# A nanobody against the loops and helix of a riboflavin kinase

A phenylalanine, set in a loop between a glycine and a proline, marks this site on riboflavin kinase from the Parcubacteria group. Beside it runs a helix whose face mixes small alanines with long, charged side chains.

The target sequence is: MHKIVKGVVQKGKGYAGTLGFPTVNIPLADDISGIFAARVTVKEGEAPYMAAVFADPKRKILEAHILDFEDDLVGQEIGIELFEKIRETEKFESEDDLRAAIAEDIKKVRRKL

The starting nanobody is: QVQLQESGGGLVQPGGSLRLSCAASGSGVNLDVVGWYRQAPGKQREPVAISLDEGSTNYAEPVKGRFTISRDNAQNKVYLQMNSLKPEDTAVYYCWLVDVEKRKISWGQGTQVTVSS

Predicted starting complex, target first:
């Protein structure tokens, strides 16, 4: 069973965006954690986009990098379907290690298409 | 060990263009995720453009529509075409490579771009 979270995209840059991987954030009320392959519905009736999603219960957000998408969604409601956990959260010694891990996550999500 | 060398930087007037090149060399070079970062004086290094594969790219907001990243995997080269340059683009530009399977990052030494009237 897949988890679907709907939310309004928040103002501000996601943390991964500061590292070079643009993301959008929506609120997360659940205690879900980890890195997930996901489908993002931007407009009802359109095919969803694939995404790499960081579920962060500490910040209470889902932070999504939407593949093949470059539009501004701030203030718009989107749906995120988490369908596969690809790893647990990790602590990294450097920002470079984190960038490499994020790059790996995105490549794994793309291979699921 | 992968080594990255940038070239093509220089002094240019506002509105001008430059094309940066990055050559990757060494044993086992595999262009996987590649990109360009820049660092202006007194500022933190910031992302400019990242190519996730031959068809998937991401650009920092200030450079969208003006900069184009491209790659030649056969020659192990990465490029940044910079058009409509502004003084705010003045920085040292760094080439960047991730070998995803090894979780290893390589950085180039940087090339200076100066945009001045």
């Amino acid at each position: 069973m897949h988890k679907i979270v709907k939310g309004v995209v928040q103002k501000g840059k996601g943390y991964a965006g500061t590292l070079g991987f643009p993301t959008v954030n929506i609120p997360l009320a659940d205690d879900i954690s980890g890195i997930f392959a996901a489908r993002v519905t931007v407009k009802e009736g359109e095919a969803p986009y694939m995404a790499a999603v960081f579920a962060d219960p500490k910040r209470k957000i889902l932070e999504a990098h939407i593949l093949d998408f470059e539009d501004d969604l701030v203030g718009q409601e989107i749906g995120i379907e988490l369908f596969e956990k690809i790893r647990e959260t990790e602590k990294f010694e450097s920002e470079d290690d984190l960038r490499a891990a994020i790059a790996e996550d995105i490549k794994k999500v793309r291979r699921k298409l | 060990q992968v080594q990255l060398q940038e070239s093509g930087g220089g002094l240019v007037q506002p509105g001008g263009s430059l094309r940066l090149s990055c050559a990757a060399s060494g044993s086992g070079v595999n262009l996987d995720v590649v990109g360009w970062y820049r660092q202006a004086p007194g500022k933190q290094r910031e992302p400019v453009a990242i190519s996730l594969d031959e068809g998937s790219t991401n650009y920092a907001e200030p450079v969208k529509g003006r900069f184009t990243i491209s790659r030649d995997n056969a020659q192990n080269k990465v490029y940044l075409q910079m058009n409509s340059l502004k003084p705010e683009d003045t920085a040292v530009y760094y080439c960047w490579l991730v070998d995803v399977e090894k979780r290893k990052i390589s950085w180039g030494q940087g090339t200076q771009v100066t945009v001045s009237s």

Both chains are numbered sequentially, without an antibody numbering scheme. The nanobody's CDR2 and nearby framework meet the target loop of G20, F21 and P22, and CDR2 also reaches target R110. CDR3 lies along the target helix from D96 to K107, where CDR1 joins it.

Every structure and effect described here comes from a computational prediction, and none has been measured. Each variant makes its replacements in the incumbent, the best nanobody so far.

## The charged helix and its margins

The variant D32R+S56G alters two polar contacts: nanobody D32 forms a salt bridge with target K107, and nanobody S56 hydrogen-bonds to target R110. The pair is computed to be unfavorable, and the model gives no reliable placement for the nanobody. An arginine facing a lysine plausibly turns attraction into repulsion, although the glycine may also contribute.

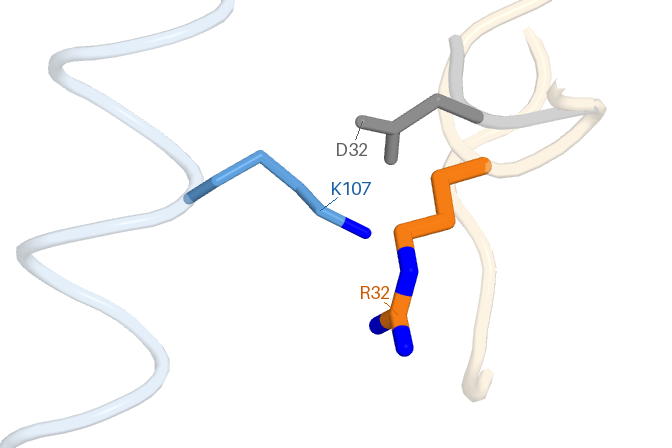
D32R is overlaid on the earlier pose beside target K107, with the old side chain in gray, the new one in orange and the target in blue. Throughout, dashed lines are the polar contacts of just the one model drawn; the discussion ignores those that don't recur across predictions.

In D53E+V98Q, the aspartate that pairs with target R110 grows by a methylene, and the valine resting on target A100 becomes an amide. This variant is less likely to bind, by the model, and its position is uncertain. Glutamine may be too long and polar for the alanine surface, or glutamate may misalign the salt bridge.

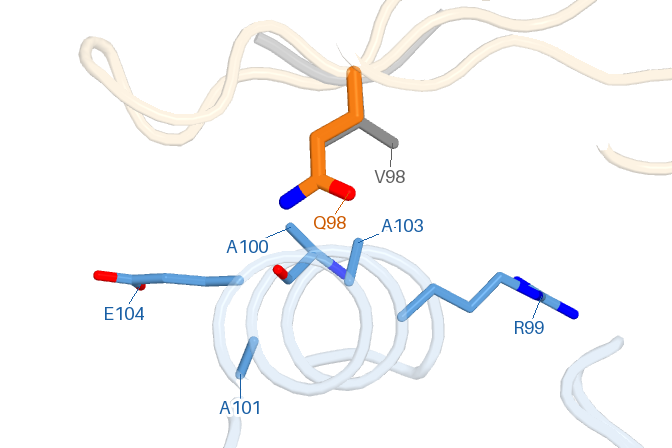
V98Q is overlaid on the earlier pose near target R99, A100, A103 and E104.

S56A+R103V removes the hydroxyl bonded to target R110, along with a CDR3 arginine that bridges target E90 and E104 while lying close to target R87. The modelled interaction gets weaker. No dependable complex emerges, but losing the salt bridges probably costs more than is gained by relieving the repulsion between arginines.

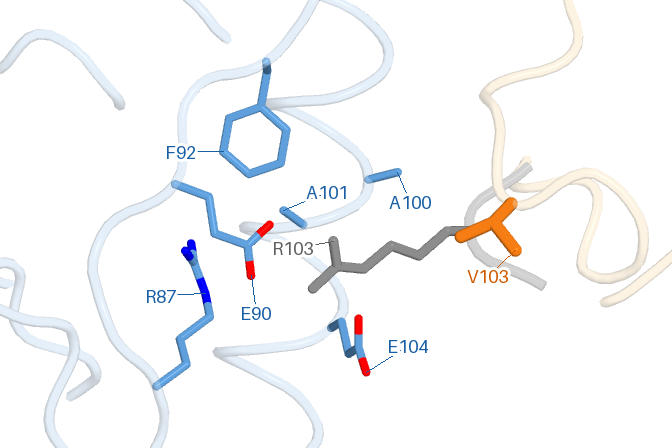
R103V is superimposed on the earlier pose among target R87, E90, F92 and E104.

V100L+I105F enlarges two hydrophobic residues of CDR3. V100 lies against target A103, E104 and K107, and I105 against target D96, R99 and A100. The combination is predicted to be damaging, with no settled binding geometry. One reading is that the helix face leaves little room for added bulk.

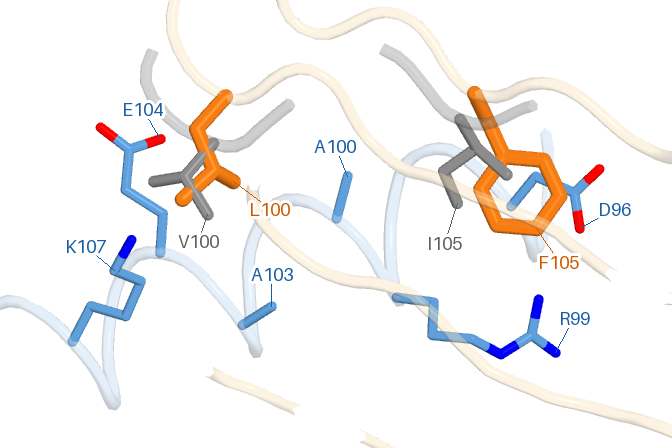
V100L+I105F is shown along the target helix from D96 to K107.

T57P+R103V puts proline in place of a CDR2 threonine that only grazes target E70, and removes the arginine paired with target E90 and E104. It is predicted to bind more weakly, and its contacts cannot be assigned. Suspicion falls on R103V, now common to two unfavorable variants, though proline could also distort the backbone. The starting design remains the incumbent.

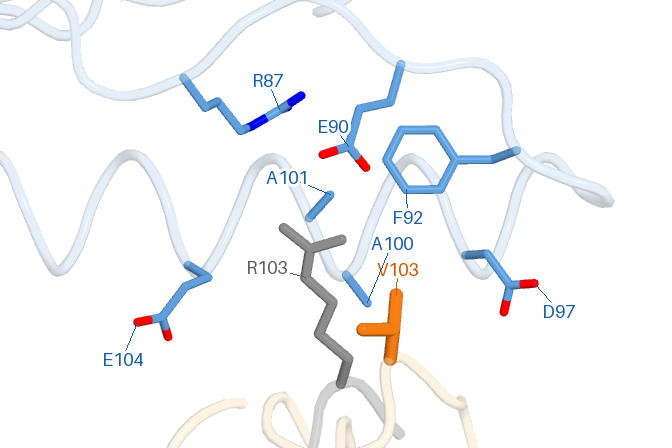
R103V appears with target R87, E90, F92 and E104.

## CDR2 and its neighbors around target F21 and H65

S56N+V100T exchanges the serine bonded to target R110 for an amide, and the valine on target A103, E104 and K107 for a polar residue of similar shape. The result is computed to be favorable and becomes the incumbent.

Nanobody N56 now hydrogen-bonds to target H65 and rests on target L67, while T100 keeps contact with target A103 and E104. The amide's reach may explain the gain, despite a new approach of nanobody D53 to the similarly charged target D68. Neither replacement is tested alone.

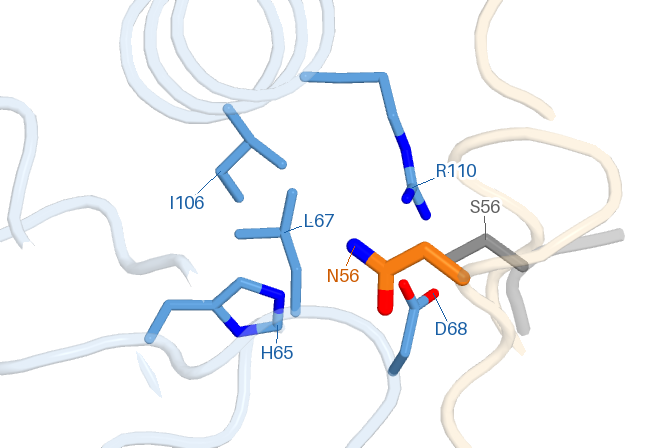
S56N is shown with target H65, L67, D68, I106 and R110.

D32Y+L52W places aromatic rings at the aspartate paired with target K107 and at the CDR2 leucine that touches target F21 and I106. The modelled interaction gets much weaker, and the nanobody has no well-defined position. Tryptophan may overfill the hydrophobic patch, while tyrosine cannot supply the lost negative charge.

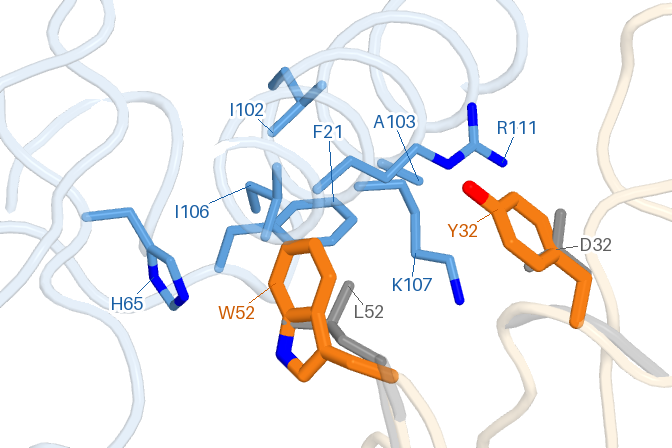
D32Y+L52W is overlaid on the earlier pose near target F21, H65, I106 and K107.

I50V+L52I trims the CDR2 residue over target G20 and moves the branch point of the one against target F21 and I106. This variant is predicted to bind more tightly, and both replacements are carried forward.

Nanobody V50 touches target F21 as well as G20, and I52 keeps the leucine's partners while its backbone hydrogen-bonds to target K107. In CDR3, V98 gains contact with target A103 and T100 with target K107. The compact, beta-branched pair may let the whole nanobody sit more snugly.

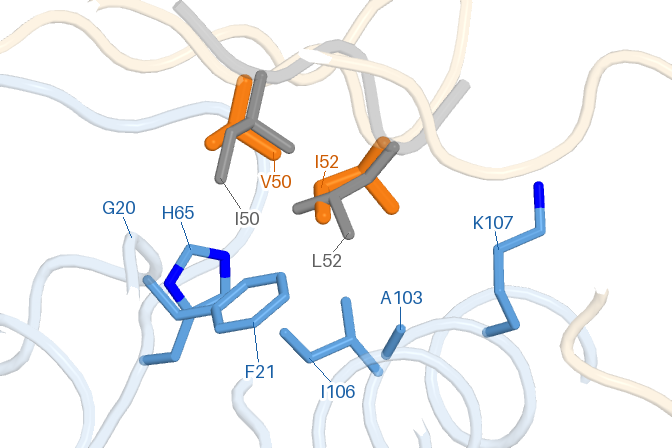
I50V+L52I is shown beside target G20, F21, I106 and K107.

V50Q+N58R lengthens the valine on target G20 and F21 and the CDR2 asparagine on target P22. By the model, the variant is far less likely to bind.

Yet nanobody Q50 hydrogen-bonds to the backbone of target G20 and still touches F21. Nanobody R58 lies against target P22, H65 and E70 and bonds to the backbone of target I66 and F69. These contacts do not explain the loss, although stripping water from long polar groups could cost more than the new bonds return.

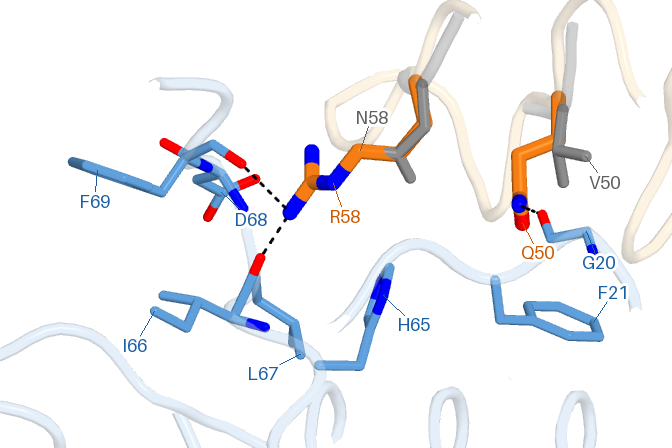
V50Q+N58R appears with target G20, F21, H65, I66 and F69.

D32Q+Y59E neutralizes the partner of target K107 and puts an acid at a CDR2 tyrosine whose backbone bonds to target E70. The pair is predicted to be severely damaging, leaving no trustworthy structure. A lost salt bridge would fit all the replacements of nanobody D32, but repulsion between the new glutamate and target E70 is also possible.

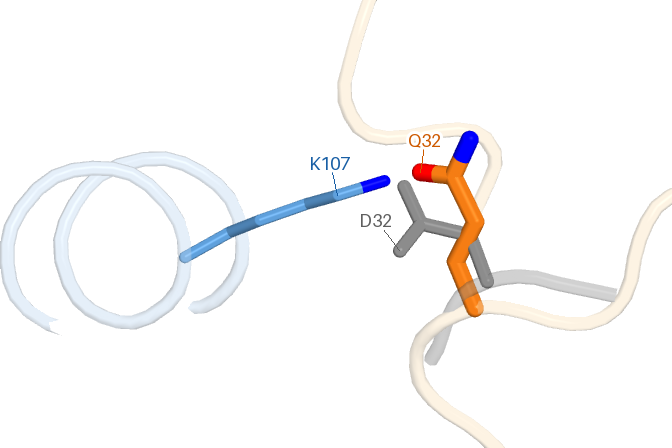
D32Q is shown with target K107.

## The rim at target D68 and R110, and the adjoining helix

N30R+G55S changes a CDR1 asparagine with no persistent target contact and a CDR2 glycine that just brushes target D68 and R110. It is predicted to be advantageous and takes over as the incumbent.

Nanobody S55 hydrogen-bonds to both of those target residues, whereas R30 finds no lasting partner. A hydroxyl can donate to a carboxylate and accept from an arginine, which makes serine the likelier contributor, though its effect is not isolated.

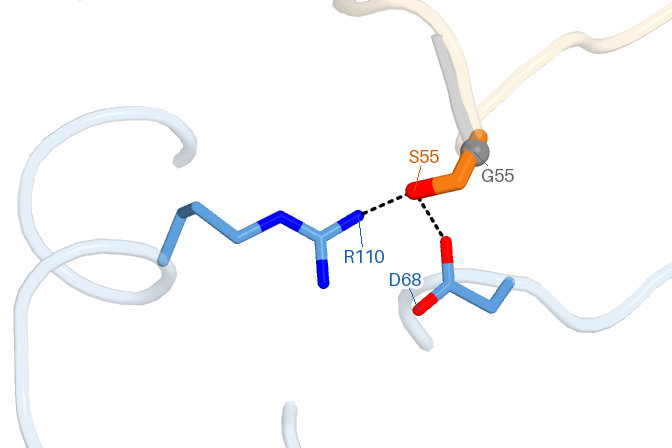
G55S is shown with target D68 and R110.

Y59L+T100Y replaces a tyrosine now only skimming target E70 and the threonine seated on target A103, E104 and K107. This is computed to be strongly unfavorable, and the model cannot place the nanobody with confidence. As with leucine earlier, a large side chain at nanobody position 100 may crowd the helix, though an effect of Y59L cannot be excluded.

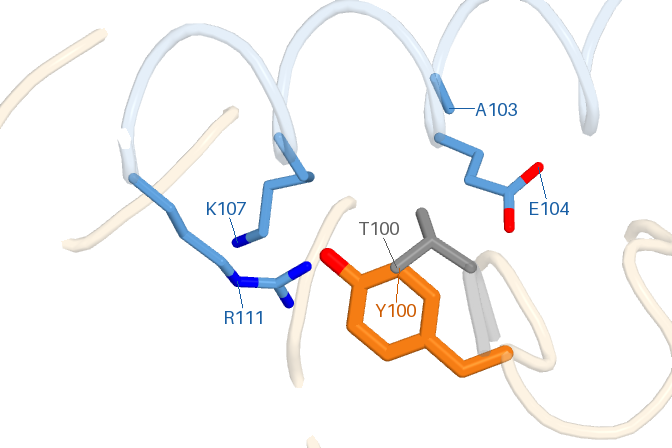
T100Y is superimposed on the earlier pose near target A103, E104, K107 and R111.

I52V+S55N shortens the isoleucine on target F21, H65 and I106 and swaps the serine bonded to target D68 and R110 for an amide. The pair is predicted to be tolerated, with essentially no change, so the incumbent stays.

Nanobody V52 touches target F21, I106 and K107 and keeps the backbone bond to K107, while N55 makes only glancing contact with the serine's partners. Nanobody V50 regains a contact with target F21 that had lapsed in the incumbent. Better packing may offset the lost hydrogen bonds.

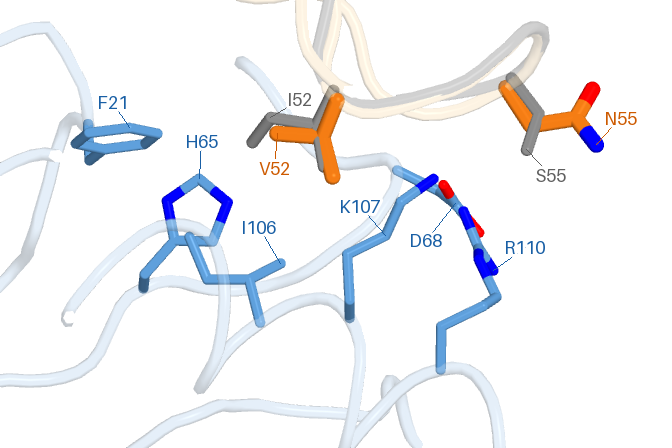
I52V+S55N appears among target F21, D68, I106, K107 and R110.

N56T+T100S shortens two side chains. Nanobody N56 bonds to target H65, rests on L67 and shares backbone hydrogen bonds with D68, while nanobody T100 touches target A103, E104 and K107. The modelled interaction gets weaker.

The new T56 bonds to target D68 and R110, but its neighbor S55 loses those same bonds, and nanobody S100 no longer reaches target K107. Threonine seems to compete with the adjacent serine while abandoning target H65, and the missing methyl at position 100 may add to the cost.

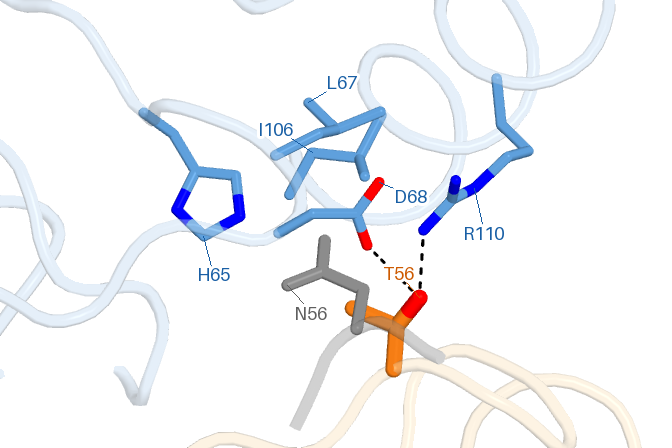
N56T is shown with target H65, L67, D68, I106 and R110.

## The salt bridges and the hydrophobic patch between them

T100E+R103K puts an acid at the threonine on target A103, E104 and K107, and lysine at the arginine that bridges target E90 and E104 and leans on A101. Much weaker binding is predicted, with no clear arrangement of the two chains. Glutamate may be repelled by target E104, and lysine may span the two target acids less well than arginine's broad guanidinium group.

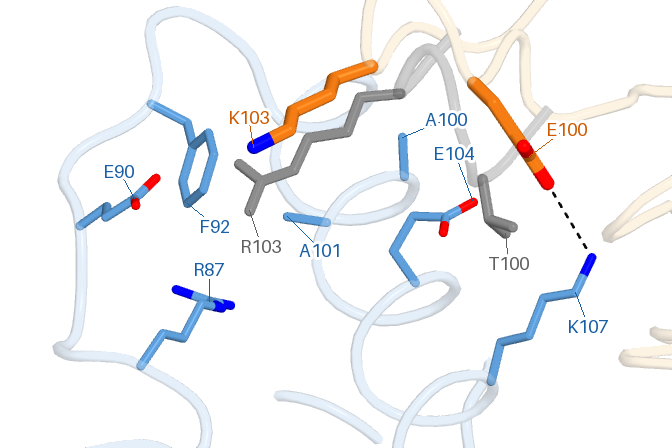
T100E+R103K appears with target R87, E90, E104 and K107.

V50I+I52L restores the starting residues at the valine over target G20 and the isoleucine on target F21, H65 and I106. The reversal is computed to be unfavorable.

Nanobody I50 still touches target G20, but L52 lacks the contact with target H65, and framework P47 loses target T18. The backbone bond to target K107 survives, so it does not require isoleucine. Side-chain shape is the more plausible reason that V50 and I52 are preferred together.

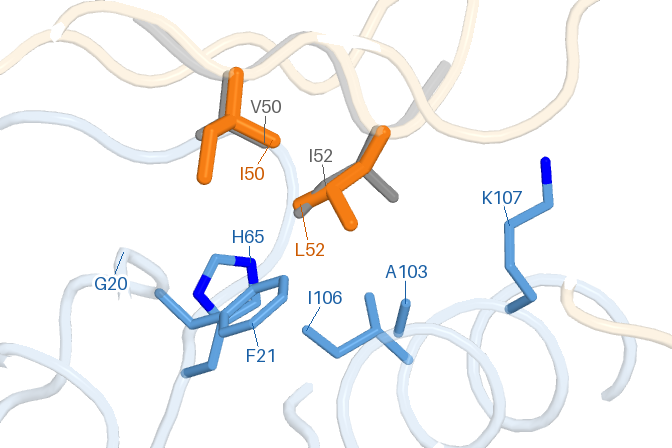
V50I+I52L is shown beside target G20, F21, H65, I106 and K107.

I52V+D53W shortens the isoleucine on target F21, H65 and I106 and puts tryptophan at the aspartate that pairs with target R110 near D68. The variant is far less likely to bind, by the model, and its contacts are unresolved. Because I52V is tolerated in another pairing, D53W is the likelier cause, through added bulk or the lost salt bridge.

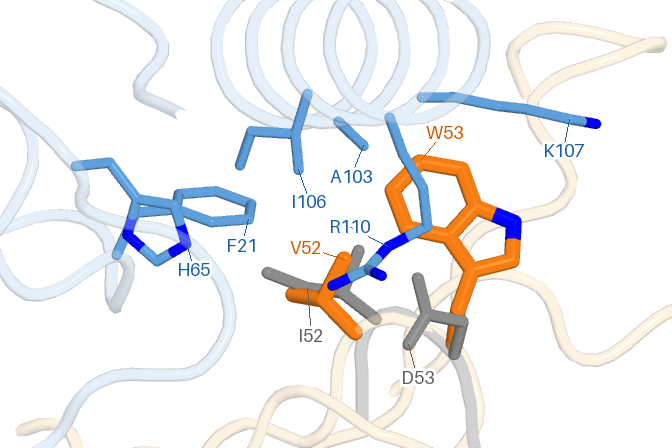
I52V+D53W appears with target F21, H65, I106, K107 and R110.

## The interface as a whole

The best design overall carries N30R+I50V+L52I+G55S+S56N+V100T. By the model it is far more likely to bind than the starting nanobody, although confidence in its predicted interface is only moderate.

Its sequence is: QVQLQESGGGLVQPGGSLRLSCAASGSGVRLDVVGWYRQAPGKQREPVAVSIDESNTNYAEPVKGRFTISRDNAQNKVYLQMNSLKPEDTAVYYCWLVDTEKRKISWGQGTQVTVSS

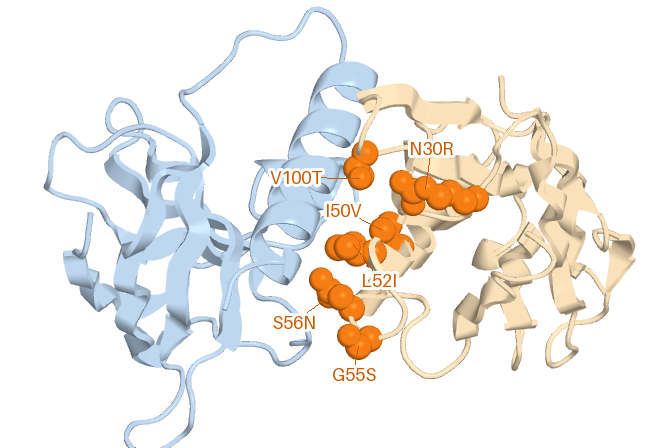
The whole final complex has the target in pale blue, the nanobody in pale orange and the side chains that differ from the start as orange spheres.

The predictions favor compact, beta-branched residues on the hydrophobic patch: nanobody V50 over target G20, and isoleucine, or perhaps valine, at position 52 against target F21 and I106. At the rim they favor short polar groups, with nanobody N56 reaching target H65 and S55 linking target D68 and R110, though N55 is tolerated alongside V52.

Along the target helix, the favored design keeps modest side chains at nanobody V98, T100 and I105. It retains salt bridges from nanobody D32 to target K107, from D53 to target R110, and from R103 to target E90 and E104. Framework Y37 and W107, never varied, hydrogen-bond to target R99 and D96 respectively.

Because the replacements come in pairs, preferences at single positions remain inferences. On that basis, the predictions argue against disturbing the salt bridges, placing aromatic bulk at nanobody positions 52, 53, 100 or 105, and introducing long polar side chains at 50, 58, 98 or 100.